User: What surface of the bacterial endoribonuclease HigB does this nanobody cover?

Target: MEVRLSDMELRFKSKGLKCLYDGEPGGVPSEMVGKLKKLLFALENAETLEQLRKFPGWKLHPLKGGSKDWWSLTVTGNWRLVFRYHEGTNTATGLDLIDYH

Starting nanobody: QVQLVESGGGLVQAGGSLRLSCAASGFNVSTRALAWFRRAPGKEREFVAAISWSGDTTYYTDSVKGRFTISRDHAKNTVSLQMNSLRPEDTAVYYCARVSLLAPPYEPSYTKYWGQGTRVTVSA

The predicted pose of the binder on its target:
């Protein structure tokens, strides 16, 4: 029998993402709203970060360099949803929308 | 491990007031949107009110605007529905739910966590 973790808690760096999570989409690019909603919805319902690997188009991978425990999901084009993941508390922090030209 | 338990239902005359409460466990009410739905006898469950995770935004179905107020208490980890100017049409079982504003929030099929309900009867 596996111990079940709580679903993921999200904490935001981006004000636009925070507002989107609160139901107000105007702080993110309008063409990304649908995809960002899907990404955030999947994150908030995940019991582990590894569950996101079932979506290969989202290209979940750790970010190299910098701080360990940072991760990336593909939004569209060069845009990424990035965050730090805390396995012990099942929490994603510093959620931000980054353009990687 | 997420649980929602409603209380505060009862019998009240038209024009009266009731306050419903929903105790949450297994999560902090400040980290998710919460909503009230209701089901009248012989009818489908319908959306009543929601409060966003930040608490800055509240939503109401048209028939309850100005009469019902959704609120939450972080210390008690509860969400409440103050119901004023009650009408016989408000007679229903009221359900608390944890919802997401990232999905169609008025669609019960997108909602995983429900309470068992509390009955409100409004007599003419």

Reply: It covers a helical patch including target Tyr21, Leu40 and Phe41, bordered by the acidic Asp7, Asp22 and Glu44. Numbering is sequential along each chain, with no antibody scheme. All structures and binding changes here are computed, not measured, and reflect how a prediction model rates each variant's interface.

User: With the start as the current lead, what do the nanobody mutations S54P, R98E and S100D do together?

Reply: Ser54 in CDR2 hydrogen-bonds to target Asp22. In CDR3, Arg98 pairs with target Asp7, while Ser100 rests on target Phe41 and hydrogen-bonds to Glu44. The variant is predicted to weaken binding greatly, and no reliable pose emerges. The added acids may repel the target's, and proline cannot donate serine's hydrogen bonds.

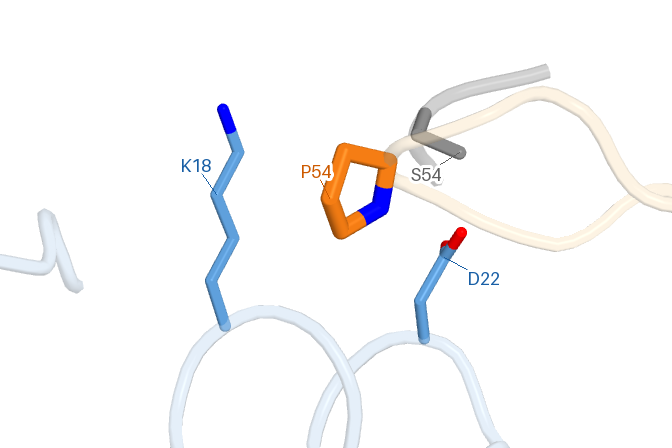
S54P overlaid on the earlier pose near target Lys18 and Asp22, with the old side chain gray, the new orange and target residues blue. The close-ups each come from a single predicted structure, whose polar contacts are dashed; the text counts only contacts that most of the models share.

User: What about W53K?

Reply: Trp53 in CDR2 lies against target Lys18, Tyr21 and Asp22, hydrogen-bonding to the last. Predicted binding is about unchanged. Lysine keeps touching target Tyr21 and bonds to the Leu10 backbone, while other contacts come and go, suggesting the large ring is dispensable.

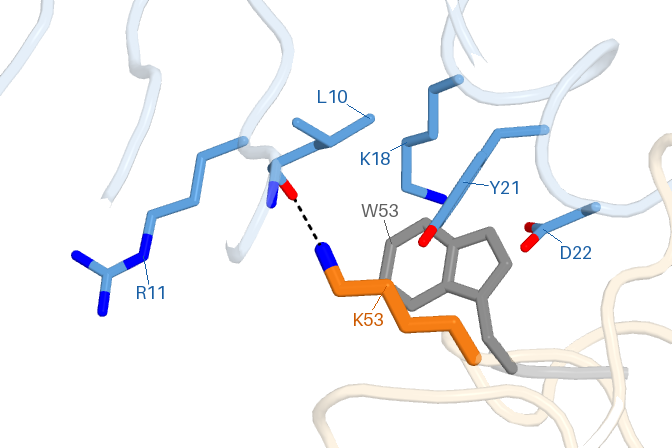
W53K beside target Leu10, Tyr21 and Asp22.

User: And Y59F?

Reply: Tyr59 in CDR2 only grazes target Asp22 and Glu24. The mutation leaves predicted binding much as it was. Phenylalanine still brushes Asp22, so the hydroxyl seems to add little here.

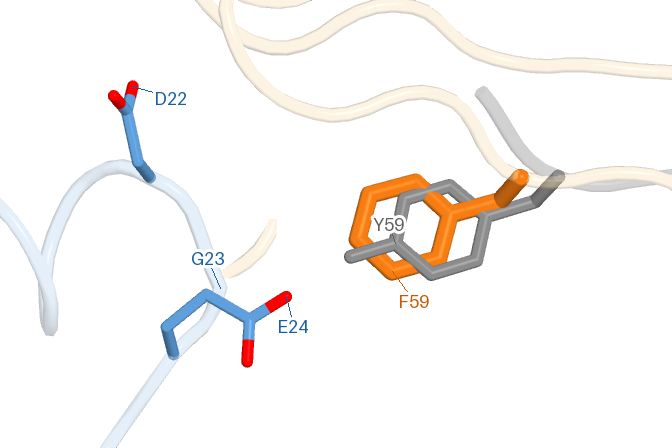
Y59F near target Asp22 and Glu24.

User: What happens with L102A?

Reply: Leu102 in CDR3 nestles among target Leu20, Tyr21, Lys37, Leu40 and Phe41. Alanine is predicted to weaken binding. Its placement is uncertain, but a methyl group probably cannot fill this largely hydrophobic pocket.

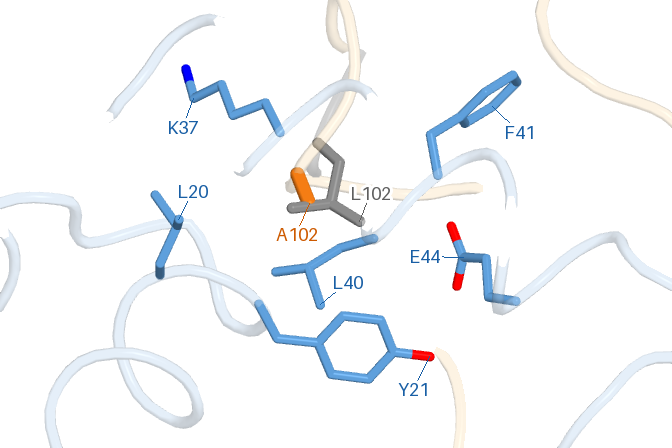
L102A among target Leu20, Tyr21, Leu40 and Phe41.

User: How about S100G, L101F and A103R?

Reply: In CDR3, Ser100 and Ala103 touch target Phe41, and Leu101 lies over target Asp22 and Gly23. Much weaker binding is predicted, without a dependable pose. A looser backbone or crowding by the larger side chains could be responsible.

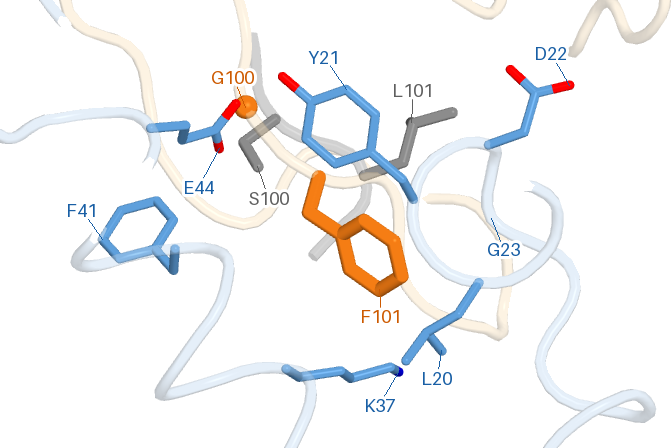
L101F and S100G overlaid on the earlier pose near target Asp22, Gly23 and Phe41.

User: And R32L, R98H and L102V?

Reply: Arg32 in CDR1 forms salt bridges with target Asp7 and Glu44 and bonds to the target backbone. Binder Arg98 shares Asp7, and Leu102 fills the pocket. This set is predicted to weaken binding. No pose is trustworthy, though lost charge pairing and a shorter reach into the pocket are plausible causes.

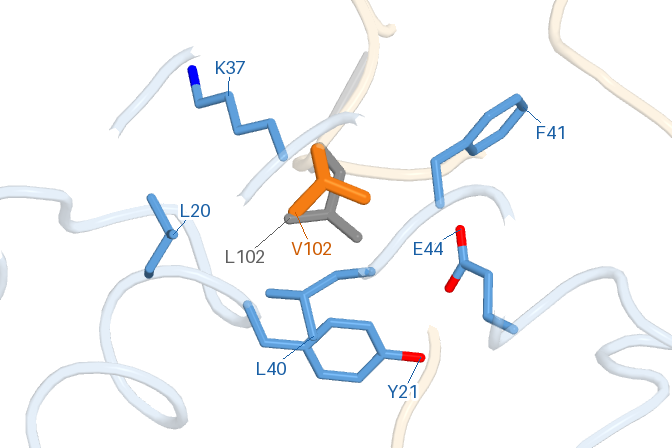
L102V among target Tyr21, Leu40 and Phe41.

User: What does T57K do?

Reply: Thr57 in CDR2 scarcely reaches target Asp22 and Glu24. Predicted binding holds steady. Lysine gains a salt bridge to Glu24, but such pairs often barely repay the cost of shedding water.

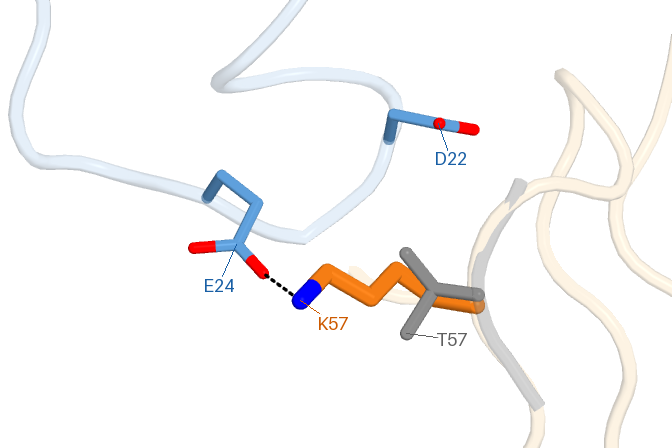
T57K beside target Asp22 and Glu24.

User: And A103V?

Reply: Ala103 sits against target Phe41. Valine is predicted to strengthen binding, and this variant becomes the current lead. It meets the same ring, probably covering more of it with two extra methyl groups.

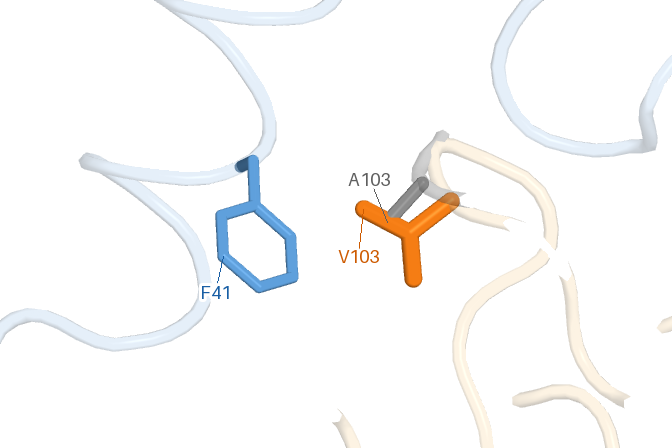
A103V against target Phe41.

User: What about K112R?

Reply: Lys112 in CDR3 sits near the like-charged target Arg4. No real change in binding is predicted. Arginine makes no lasting target contact, suggesting a peripheral position, although binder Thr31 picks up contacts with target Glu9 and Tyr21.

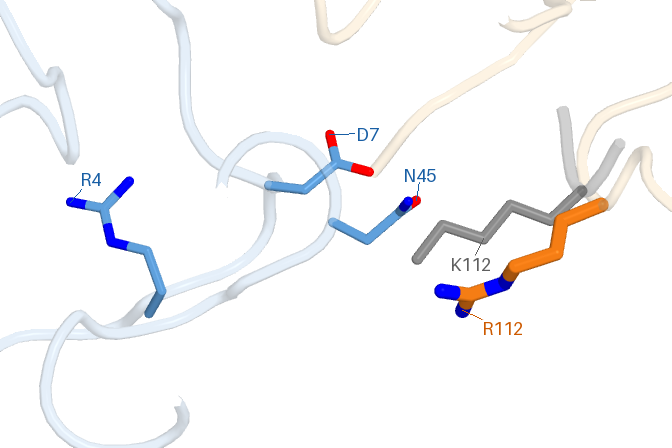
K112R near target Arg4, Asp7 and Asn45.

User: And its neighbor, Y113F?

Reply: Tyr113 skims target Arg4 and Asp7. Modelled binding stays level. Phenylalanine still skims Asp7, so the hydroxyl appears unnecessary.

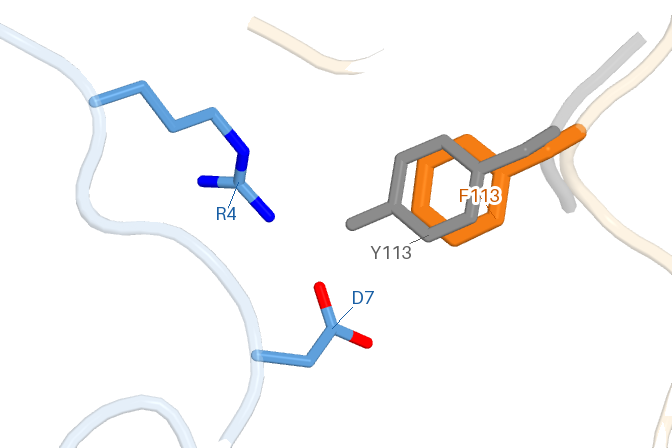
Y113F near target Arg4 and Asp7.

User: What does S100G do alone?

Reply: Ser100 touches target Phe41 and hydrogen-bonds to Glu44. Glycine is predicted to weaken binding sharply, leaving the pose unresolved. Removing the hydroxyl and loosening CDR3 probably both hurt.

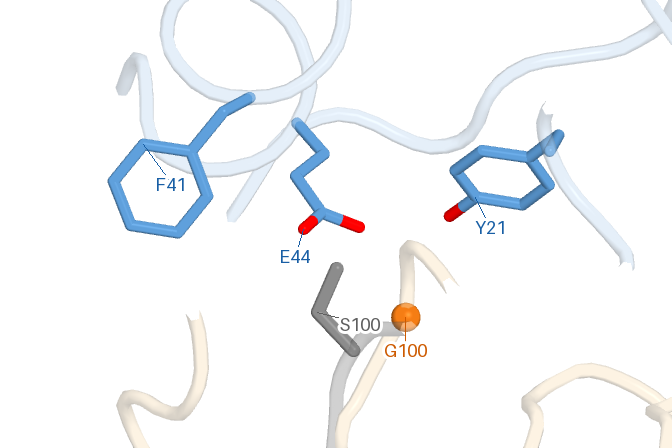
S100G near target Tyr21, Phe41 and Glu44.

User: How do S52R, W53N and S100Y fare?

Reply: Ser52 and Trp53 in CDR2 hydrogen-bond to target Asp22, as Ser100 does to target Glu44. The prediction is far weaker binding, with no credible pose. Tyrosine may be too large for serine's space, though its effect is not isolated.

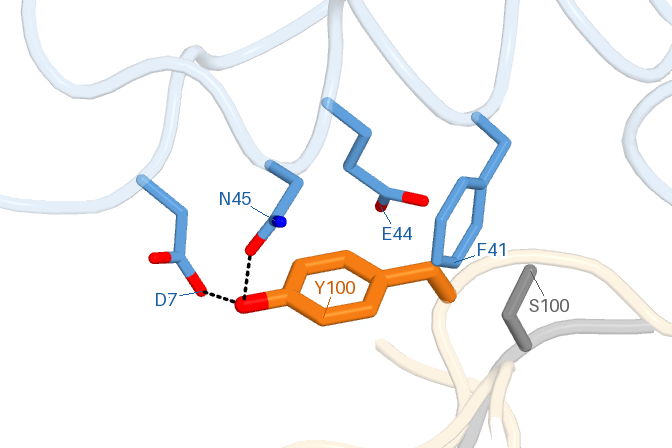
S100Y near target Phe41, Glu44 and Asn45.

User: And W53Y, S54R and R98K?

Reply: Trp53 and Ser54 hold target Asp22, and Arg98 pairs with target Asp7. Together these mutations are predicted to weaken binding. Lysine keeps the salt bridge and tyrosine still meets target Tyr21 and Asp22. Arginine leans on target Lys18 and Asp22 without serine's hydrogen bonds, which may explain the loss.

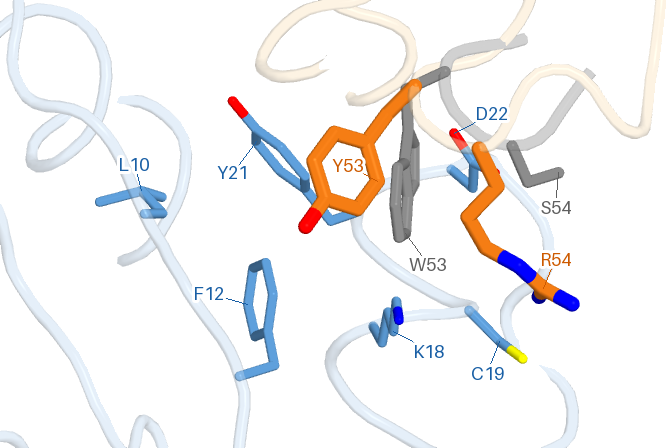
W53Y and S54R beside target Lys18, Tyr21 and Asp22.

User: What about W53K, T57H and L101V?

Reply: Trp53 and Leu101 both contact target Asp22, while Thr57 grazes target Glu24. Binding is predicted to weaken. The nanobody shifts: histidine bonds to Glu24, valine moves to target Lys37 and Leu40, and lysine hardly makes contact. Binder Arg32 loses its bridge to target Asp7 and its backbone bonds, perhaps outweighing the gains.

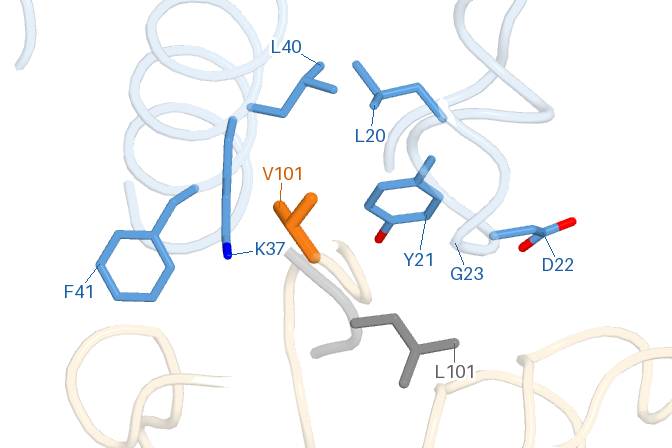
L101V with target Asp22, Gly23, Lys37 and Leu40.

User: And W53A?

Reply: Trp53 spans target Lys18, Tyr21 and Asp22. Alanine is predicted to strengthen binding greatly, and joins Val103 in the current lead. It retains the Tyr21 contact and the backbone bond to Asp22, and binder Tyr59 now bonds to that aspartate's backbone. Lysine also gained the Tyr59 bond without benefit, so the likelier reason is that a small side chain lets CDR2 settle comfortably.

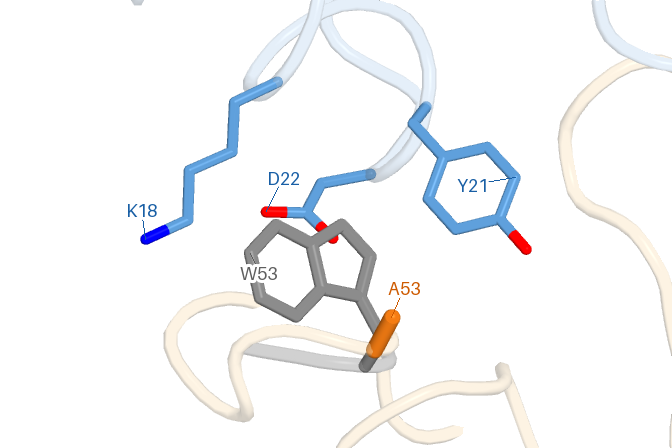
W53A beside target Lys18, Tyr21 and Asp22.

User: What happens with L101N?

Reply: Leu101 covers target Asp22 and Gly23. Asparagine is predicted to weaken binding severely, and the complex cannot be placed reliably. A shorter, polar side chain probably makes a poor substitute for leucine's nonpolar cover.

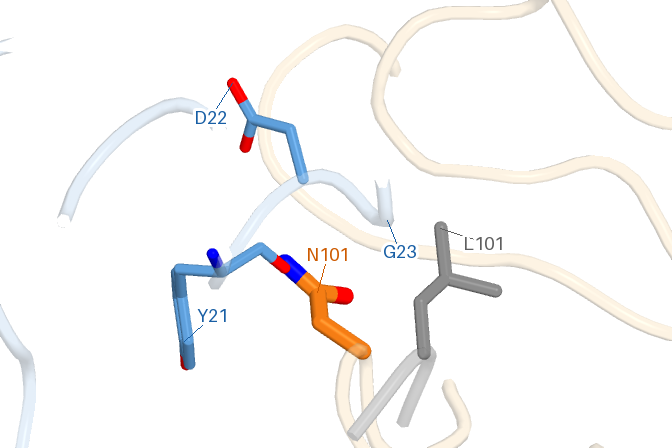
L101N near target Tyr21, Asp22 and Gly23.

User: How about S52F, V99I and E107D?

Reply: Ser52 now rests against target Asp22, while Val99 and Glu107 in CDR3 have no stable target contact. The trio is predicted to strengthen binding, and all three enter the current lead. Phenylalanine only brushes Asp22, and the other two still lack steady contacts. Hydrogen bonds appear elsewhere, from binder Gln1 and Gly26 to target Ser6 and from binder Asn28 to target Glu9. The effect may be indirect, and no single mutation can be credited.

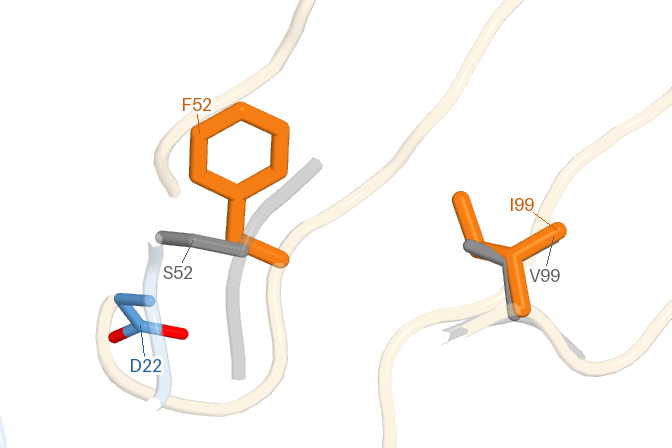
S52F and V99I with target Asp22.

User: And Y113V?

Reply: Tyr113 lightly touches target Asp7 and Asn45. Weaker binding is predicted. Valine makes no steady contact, and binder Thr31, Ala53 and Ser54 each lose an interaction. Since phenylalanine was tolerated, the ring may help support the nanobody's binding geometry.

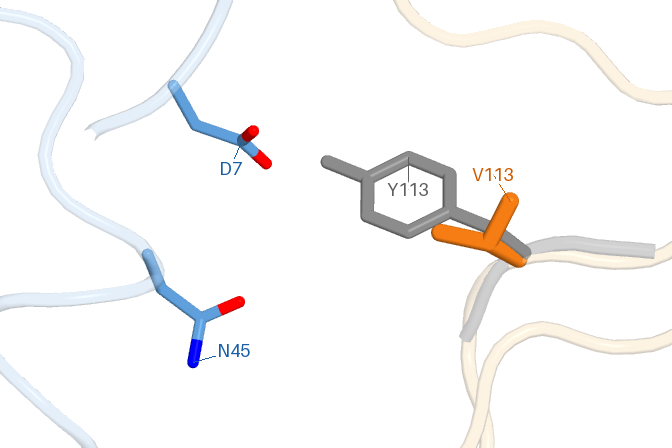
Y113V near target Asp7 and Asn45.

User: What do F52S, D56S and Y110R do?

Reply: Phe52 grazes target Asp22, while Asp56 in CDR2 and Tyr110 in CDR3 lack persistent contacts. This variant is predicted to weaken binding. Ser52 rests on Asp22 again, Ser56 barely reaches it, and arginine finds no partner. The recently gained bonds to target Ser6 and Glu9 vanish, hinting that Phe52 favors them, though the accompanying mutations leave that uncertain.

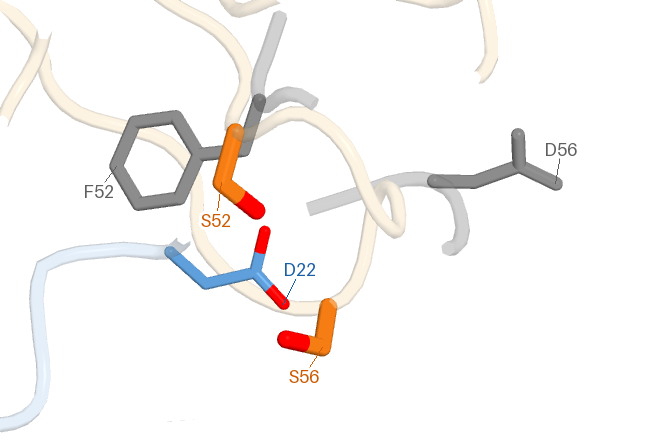
F52S and D56S beside target Asp22.

User: Which variant ranks highest overall?

Reply: The one carrying S52F, W53A, V99I, A103V and E107D. It has a confidently modelled interface and is predicted to bind far more strongly than the start.

Its sequence: QVQLVESGGGLVQAGGSLRLSCAASGFNVSTRALAWFRRAPGKEREFVAAIFASGDTTYYTDSVKGRFTISRDHAKNTVSLQMNSLRPEDTAVYYCARISLLVPPYDPSYTKYWGQGTRVTVSA

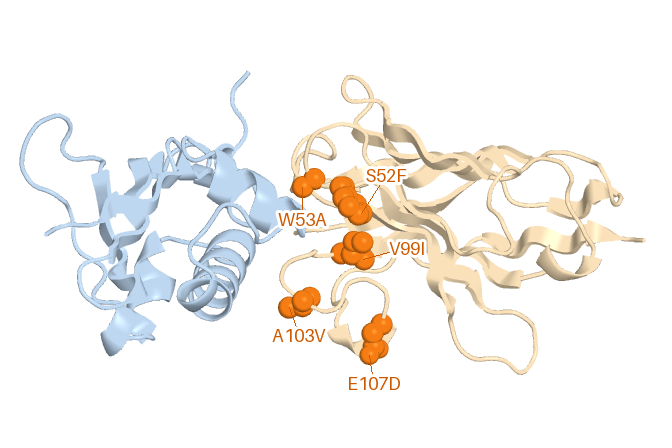
The final complex, with the target pale blue, the binder pale orange and side chains that differ from the start as orange spheres.

User: What does HigB want from a binder?

Reply: The predictions favor a hydrophobic CDR3 segment: Leu101 over target Asp22 and Gly23, Leu102 in the helical pocket, and Val103 on target Phe41. Around it, they favor partners for the target's acids: binder Arg32 for Asp7 and Glu44, Arg98 for Asp7, Ser100 for Glu44 and Ser54 for Asp22. Of those four, only Ser100 is tested alone. They also prefer a small residue at binder position 53, an aromatic ring at 113 and possibly phenylalanine at 52.

They disfavor shrinking Leu102, putting polar asparagine at 101, replacing Ser100 and, more tentatively, facing the acidic rim with further acids.